User: A leucine near the C-terminus of an EAL domain-containing protein from Chromobacteriaceae sits ringed by a designed nanobody's side chains.

Target: MHYQPQLDCRSGRVIGAEALMRWNSSALGRWVSPADFIPLAERDGFIVELGDWSMAHVMRTLRAWQDAGCLPAGFKMAINLSARQLTPALPARVACLLGETGIAPSLIELEITESYFSPDMAAMADIARQLRRLGLRLAIDDFGTGYSILAHLRHIPANTVKIDRGLTRKVLSVARDHIIMRNLIRMIRDLGMQSVCEGVETAEELAALREMGADAWQGFLSTPAVSAEEFIGFLALAPLKRAG

Starting nanobody: QVQLQESGGGLVQAGGSLRLSCAASGRTLSDFNAGWYRQAPGKEREFVATIRWDGTTFYADSVKGRFTISRDNAKNTVYLQMNSLKPEDTAVYYCAAAGIEEDPEYGVPIIIIYWGQGTQVTVSS

Structure prediction before any mutation:
């Protein structure tokens, strides 16, 4: 697993991280991109076992970081969920992992892809409510890439909406995308949720998003996703106030 | 701009001690968190120790009890005292300092990490 920081647009402080699957293949002698192995795991149904392992692994890693004392106040770890994991059994499994690790549920944010279309929205909303009752945070991920956007926003009790890199990439150069982004950020805030803009690579992009009222960001402007060993050092080093 | 210069590396026998220094120029370190990292050949860079602006310290498990980080704000310098050295401590040691600074063109707050060029520590058996 690798980790990428999420940063507050106004203060620059680390407010969380996203856990990202990485595979270092000894057979291939290289890192394998999630774009290459996730679709295969989903096709074979292995994604459920892999997703469960990664969730457990990340929660144990969080416990170690909490015990080390390096987590900022209000820190949250974003963990991606496959659509196949969003079943009635999931809340009980998460409760079990919370009990085993002893971490506060508020440290965990489960990310549900917006493009996932469920013919039974009521069942999905019920699972999401059960997760929220455990004290977890929920995020709608890949926003702007799918259908039923308003239905998800109205019925899923999410804390966060993550705005996809594809929208961020054109925010400076395409007037239509600028207008769309501004209104999405405003709508997210008016609904009482936090916006996280993905794929921020330049200070100019960040400035535009901050002016639009975006709450948080992640992207190569700060750092790519890094190993747990490097990330704990980043958390320990991360400043709490402006220098100078 | 902050510039960091490490010193104090070298060759030492196992069980020995070294003290690394990281002198900063350009700005004072008093508002920065500072730390030490190391990288052995063919391995990823790993965290060693951090000292925060308020004096709080944090250590990697592999060095706890053997290494001590400290800072002297008057000399604008961060130290790493390394005791009971082992061959596995052999690496290039890098000083780092982090602050939140406004981008000069766009005024957005970003985390800036300044790195030193590194100093070699070799522990012979």
């Amino acid at each position: 697993m690798h980790y990428q920081p999420q940063l507050d647009c106004r203060s620059g402080r680390v407010i969380g991280a996203e856990a990202l699957m990485r595979w270092n293949s000894s057979a291939l002698g290289r890192w394998v991109s999630p774009a290459d192995f996730i679709p295969l795991a989903e096709r074979d149904g292995f994604i459920v076992e892999l997703g469960d392992w990664s969730m457990a692994h990340v929660m144990r890693t969080l416990r170690a970081w909490q015990d080390a004392g390096c987590l900022p106040a209000g820190f949250k770890m974003a963990i991606n969920l496959s659509a196949r994991q969003l079943t009635p059994a999931l809340p009980a499994r998460v409760a079990c992992l919370l009990g085993e690790t002893g971490i506060a549920p508020s440290l965990i944010e489960l990310e549900i892809t917006e493009s996932y279309f469920s013919p039974d929205m009521a069942a999905m909303a019920d699972i999401a409510r059960q997760l929220r009752r455990l004290g977890l945070r929920l995020a709608i991920d890949d926003f702007g890439t799918g259908y039923s956007i308003l239905a998800h926003l109205r019925h899923i009790p999410a804390n966060t909406v993550k705005i996809d890199r594809g929208l961020t990439r054109k925010v400076l150069s395409v007037a239509r995308d600028h207008i769309i982004m501004r209104n999405l950020i405003r709508m997210i805030r008016d609904l009482g949720m936090q916006s996280v803009c993905e794929g921020v690579e330049t200070a100019e992009e960040l400035a535009a998003l901050r002016e639009m009222g975006a709450d948080a960001w992640q992207g190569f402007l700060s750092t790519p996703a890094v190993s747990a060993e490097e990330f704990i050092g980043f958390l320990a080093l991360a400043p709490l106030k402006r220098a100078g | 701009q902050v510039q960091l210069q490490e010193s104090g590396g070298g060759l030492v026998q196992a069980g020995g001690s070294l003290r690394l220094s990281c002198a900063a120029s350009g700005r004072t370190l008093s508002d920065f968190n500072a730390g030490w990292y190391r990288q052995a050949p063919g391995k990823e860079r790993e965290f060693v120790a951090t000292i925060r602006w308020d004096g709080t310290t944090f250590y990697a498990d592999s060095v706890k009890g053997r290494f001590t980080i400290s800072r002297d704000n008057a000399k604008n310098t961060v130290y790493l005292q390394m005791n009971s050295l082992k061959p596995e401590d052999t690496a290039v040691y890098y000083c780092a300092a982090a602050g939140i600074e406004e981008d000069p063109e766009y005024g957005v707050p970003i985390i800036i990490i300044y790195w030193g060029q590194g100093t070699q520590v070799t522990v012979s058996s």

How do they meet?

Model: Everything said here about binding, structures and outcomes alike, is computed rather than measured. That leucine is target Leu237, touched by binder Asn33, Tyr37, Thr50, Ala98 and Ile113. CDR3 also reaches the target's tail and its helix around Ala203. Numbering runs sequentially along each chain, not by an antibody scheme, and every substitution is in the binder.

User: What happens in the first trial, with Asn33 to Val in CDR1, and Pro109 to Thr and Ile111 to Trp in CDR3?

Model: Predicted binding is weaker, so the start remains the running best. Valine cannot reproduce Asn33's hydrogen bonds to the target backbone at Leu237 and Ala238. Thr109 loses target Arg10 and Arg242, and although Trp111 finds new partners, the binder shifts. No single substitution can be blamed.

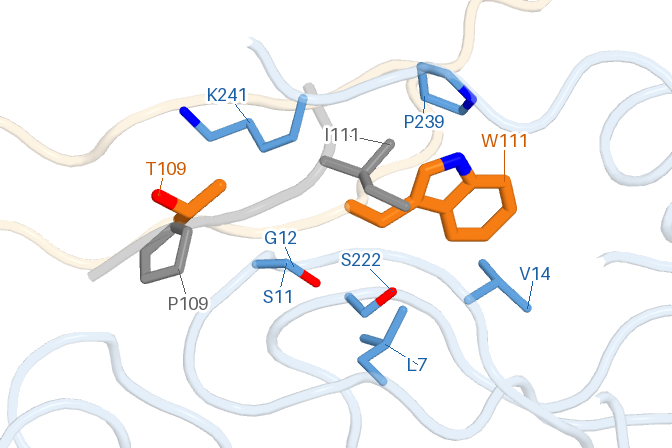
Ile111 to Trp and Pro109 to Thr, old side chains gray and new orange, with target residues including Leu7 and Ser11 blue. The close-ups each come from a single predicted structure, whose polar contacts are dashed; the text goes by what most predictions agree on, which may be fewer bonds.

User: And Arg52 to Lys with Phe58 to Met, in CDR2?

Model: The pair is predicted to be harmless, but is not kept. Lys52 gives up hydrogen bonds to the backbone of target Leu235 and Ala236. Met58 touches target Cys70 and binder Thr50 bonds to Ala236, perhaps compensating.

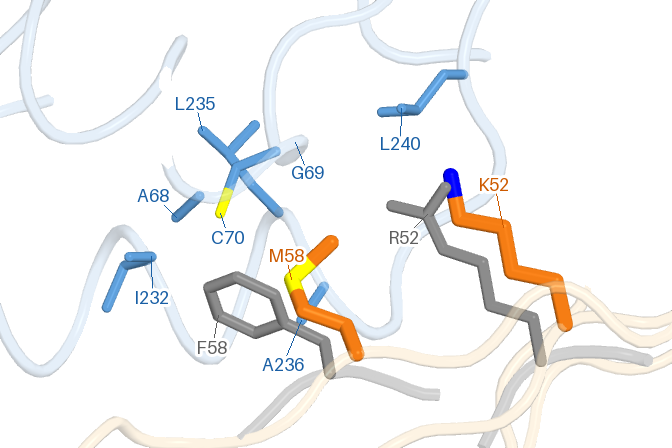
Arg52 to Lys and Phe58 to Met, near target Cys70 and Ala236.

User: What about Val108 to Tyr in CDR3?

Model: It is predicted to be severely damaging. Valine rests against target Ala203, Leu206 and Ala207; with tyrosine, the binder cannot be placed reliably. The ring is probably too bulky for that helix face.

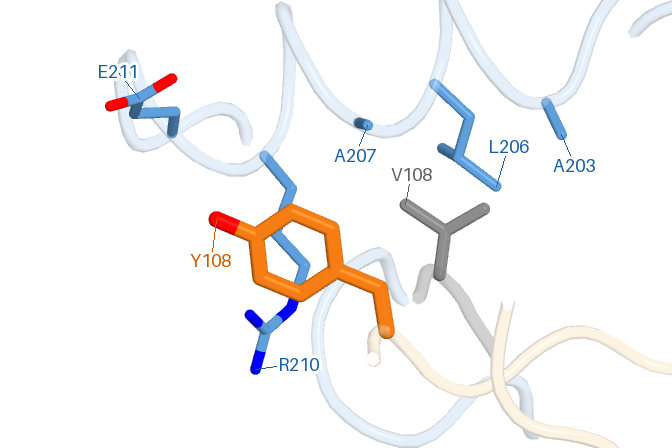
Val108 to Tyr, beside target Ala203, Leu206 and Ala207.

User: Ala96 to Phe with Val108 to Met, both in CDR3?

Model: This is computed to be unfavorable. Phe96 reaches target Gly233 and Met108 adds Arg210, but the binder moves and CDR1 loses contacts with the target's tail.

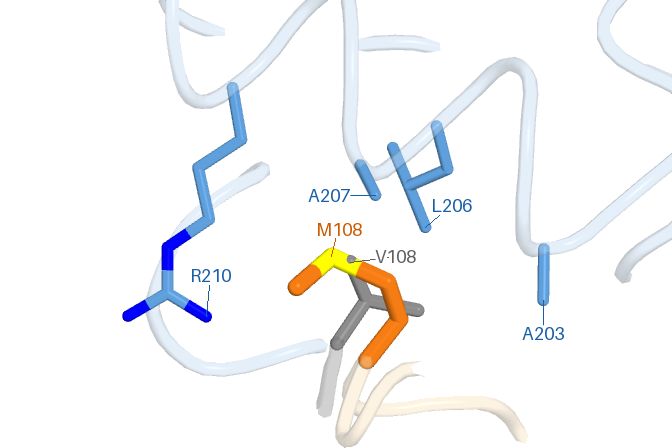
Val108 to Met, beside target Leu206 and Arg210.

User: How do Asn33 to Trp, Ile100 to Trp and Tyr106 to Gln fare?

Model: The modelled interaction gets much weaker, leaving no dependable arrangement. All three original residues make hydrogen bonds to the target, and Ile100, in CDR3, nestles among target Gly12, Arg13, Pro239 and Arg242. Two tryptophans may overcrowd the site.

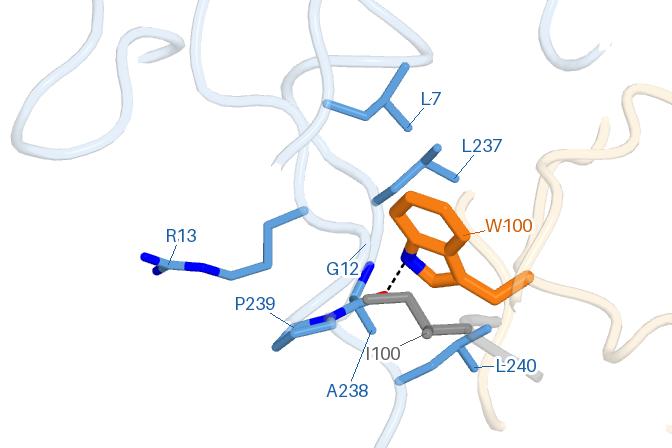
Ile100 to Trp, near target Gly12, Arg13 and Pro239.

User: Arg27 to Asn, in CDR1?

Model: Predicted binding is essentially unchanged, and the running best stays. Arginine only grazes target Ala243 and Gly244, and asparagine makes no lasting contact, suggesting a peripheral position.

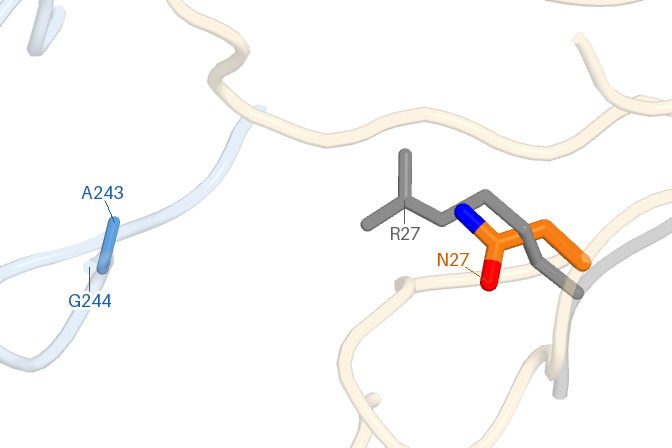
Arg27 to Asn, with target Ala243 and Gly244.

User: What of Ala96 to Trp with Tyr106 to Gln?

Model: They are predicted to be harmful. Gln106 still lies against the target helix but lacks tyrosine's hydrogen bond to Glu204. Trp96 meets target Gly233 and the binder shifts, as with Phe96, so bulk here may displace it.

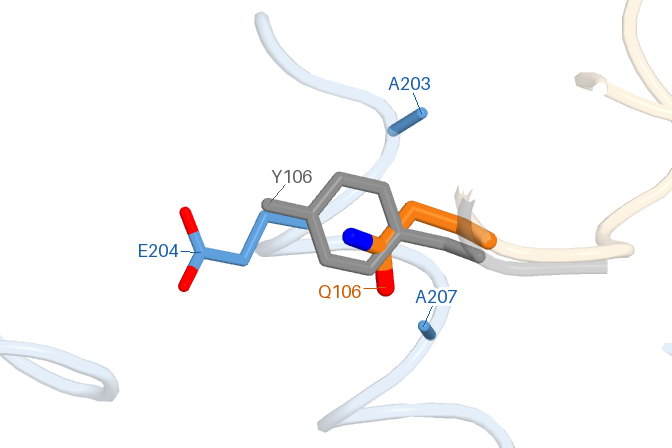
Tyr106 to Gln, beside target Ala203, Glu204 and Ala207.

User: And Asn33 to Tyr alone?

Model: Predicted binding is far weaker. The ring lies on target Gly233, Ala236 and Leu237, but both hydrogen bonds to the backbone disappear and the binder is displaced. This trial isolates position 33, and suggests that a small amide suits the exposed backbone at this helix end.

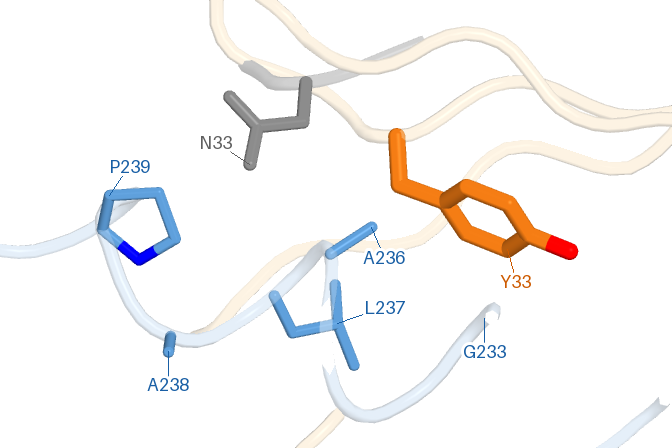
Asn33 to Tyr, near target Gly233, Leu237 and Ala238.

User: Asp31 to Asn in CDR1, with Gly99 to Ala in CDR3?

Model: The pair is predicted to be helpful, and both enter the running best. Ala99 settles against target Ala243, which glycine only brushed. Asn31 still touches Ala243 but loses the hydrogen bond to Gly244. The added methyl or the removed charge could be responsible.

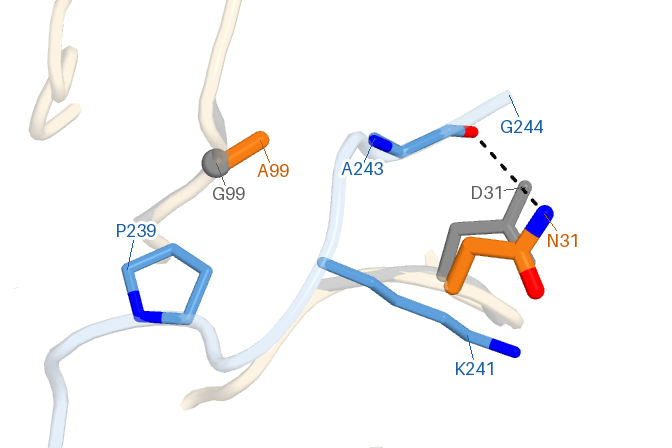
Asp31 to Asn and Gly99 to Ala, near target Ala243 and Gly244.

User: What does Asn31 to Gln do?

Model: It is predicted to be tolerated, without benefit, so Asn31 stays. Both this position and binder Phe32 lose target Ala243, suggesting those contacts matter little.

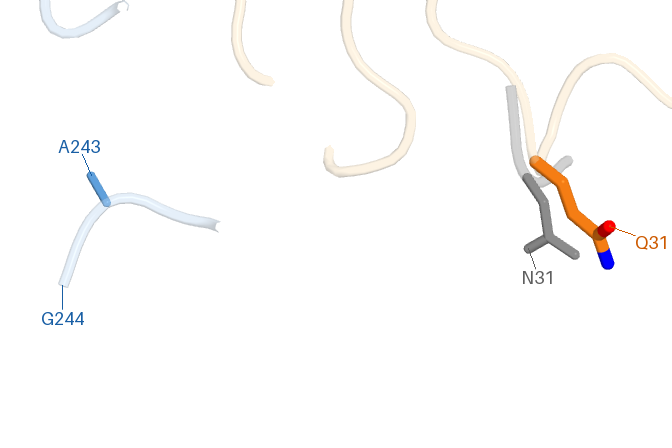
Asn31 to Gln, with target Ala243 and Gly244.

User: How about Phe32 to Tyr, Phe58 to Val and Ile110 to Leu, one in each CDR?

Model: The modelled interaction gets stronger, and all three are carried forward. Leu110 adds target Trp217 to Leu221, extending a hydrophobic contact. Tyr32 keeps target Ala243, while Val58 keeps Ala236 but releases Gly69 and Cys70. Binder Glu44 and Thr50 gain hydrogen bonds to target Ser227 and Ala236 respectively, as binder Arg52 loses its bond to Ala236. The credit cannot be divided.

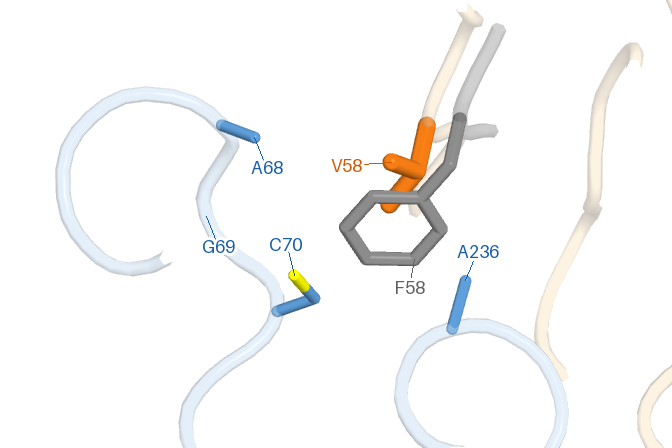
Phe58 to Val, near target Gly69, Cys70 and Ala236.

User: Val58 to Ala, with Asp103 to Pro in CDR3?

Model: This is computed to be highly unfavorable. Ala58 no longer reaches target Ala236, and Pro103 leaves Ala203. Binder Tyr106 also loses its hydrogen bond to target Glu204, so proline may distort the loop, though the trial does not separate the two.

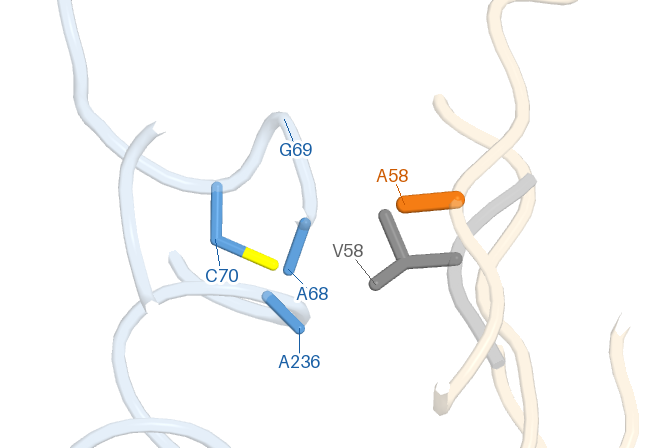
Val58 to Ala, near target Ala68, Cys70 and Ala236.

User: Gly35 to Tyr in CDR1, with Leu110 to Tyr?

Model: They are predicted to be very harmful. Tyr110 retains leucine's partners, but Tyr35 presses on target Gly233, the binder shifts, and its Asn33 loses both hydrogen bonds. A ring replacing glycine plausibly wedges the surfaces apart.

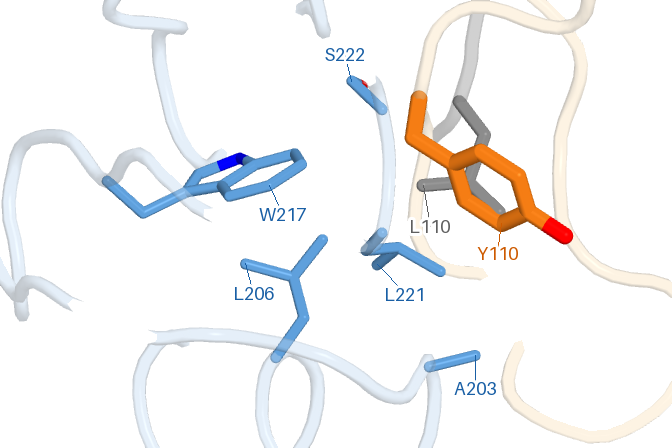
Leu110 to Tyr, beside target Trp217 and Leu221.

User: What about Trp53 to Gly with Val58 to Ile, in CDR2?

Model: The modelled interaction holds steady, and neither is kept. Tryptophan's contact with target Lys241 goes, while Ile58 adds target Cys70 and binder Arg52 gains hydrogen bonds to the target backbone. The large ring appears dispensable.

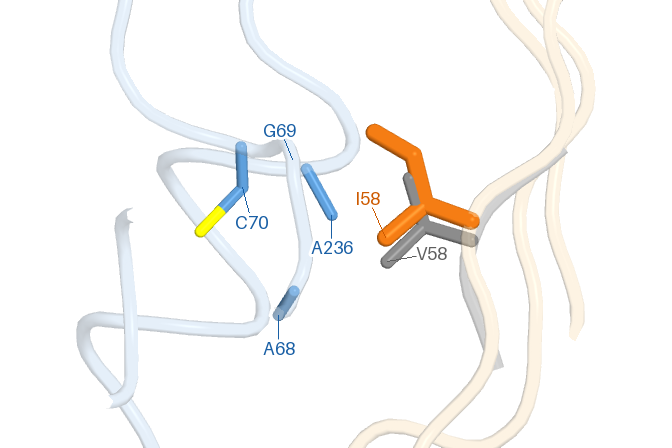
Val58 to Ile, near target Cys70 and Ala236.

User: And Trp53 to Asp?

Model: It is predicted to be advantageous and joins the running best. Aspartate only skims target Lys241, where tryptophan lay against it, but binder Ile100 gains a backbone-to-backbone hydrogen bond with that lysine. A negative charge may suit the basic tail, although no salt bridge to Asp53 appears. Binder Val58 loses target Ala236, so that contact seems inessential.

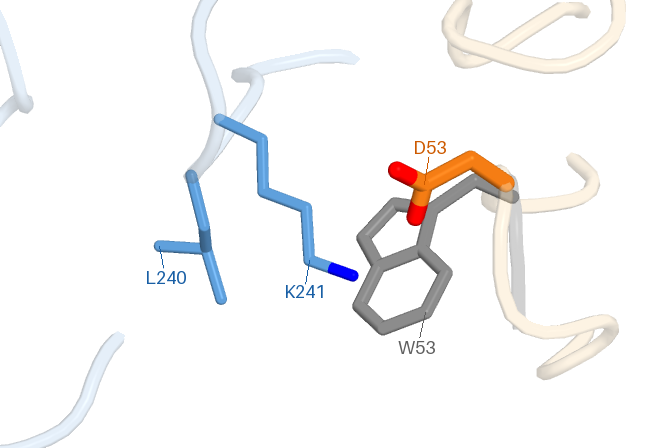
Trp53 to Asp, with target Leu240 and Lys241.

User: Ala99 to Ile with Ile111 to Leu?

Model: Predicted binding is weaker. Ile99 loses target Ala243, Leu111 trades target Leu7 for Ala238, and binder Ile100 loses its new hydrogen bond. Either changed shape could unsettle the tail.

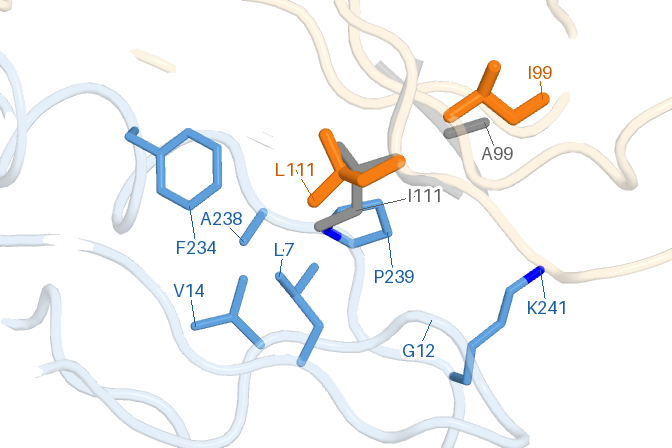
Ala99 to Ile and Ile111 to Leu, near target Leu7, Phe234 and Pro239.

User: Thr28 to Ser with Leu29 to Ile, in CDR1?

Model: These are computed to be neutral and are not adopted. Neither position contacts the target consistently, before or after.

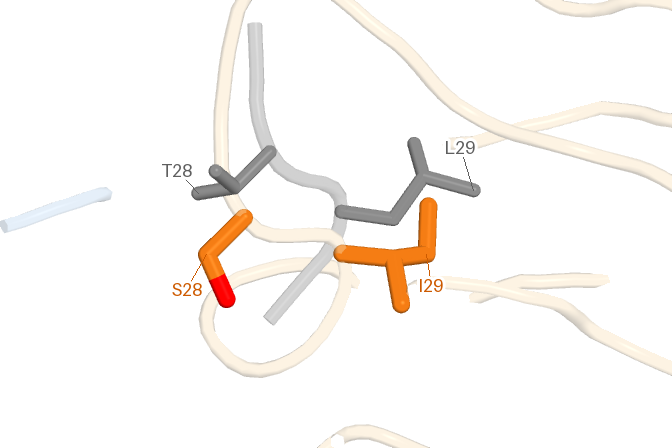
Thr28 to Ser and Leu29 to Ile, with no target residue close enough to draw.

User: Which design is best overall?

Model: The one combining Asp31 to Asn, Phe32 to Tyr, Trp53 to Asp, Phe58 to Val, Gly99 to Ala and Ile110 to Leu. Its predicted binding is far stronger than the start's, and its interface is modelled with confidence.

Final nanobody: QVQLQESGGGLVQAGGSLRLSCAASGRTLSNYNAGWYRQAPGKEREFVATIRDDGTTVYADSVKGRFTISRDNAKNTVYLQMNSLKPEDTAVYYCAAAAIEEDPEYGVPLIIIYWGQGTQVTVSS

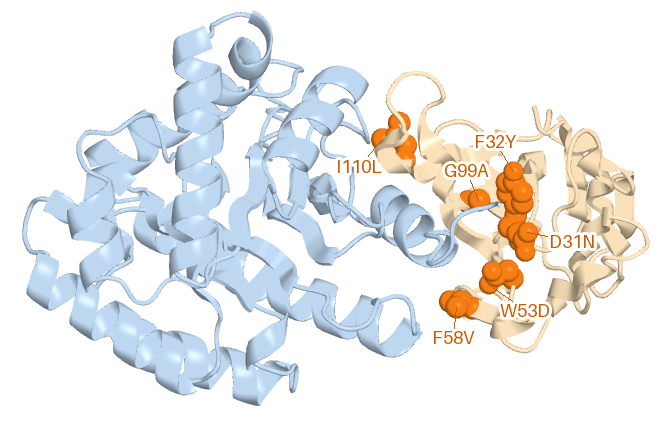
The final complex, target pale blue and binder pale orange, with side chains that differ from the start as orange spheres.

User: So what does this target want from a binder?

Model: The predictions favor a close fit around target Leu237, with binder Asn33, Tyr37 and Thr50 hydrogen bonding to the nearby target backbone. In CDR3 they favor medium-sized aliphatic side chains: Ile100 along the target's tail, Val108 on its Ala203 helix, Leu110 against its Trp217 and Leu221, and Ile111 against its Leu7 and Phe234. Polar contacts complete the modelled interface, with binder Tyr106 bonding to target Glu204 and binder Glu102 pairing with target Arg242. Aspartate is preferred over tryptophan at binder position 53, near target Lys241.

They argue most directly against tyrosine at binder positions 33 and 108. Bulk at 35, 96, 99 or 100 and proline at 103 also look best avoided, though those appear only alongside other substitutions.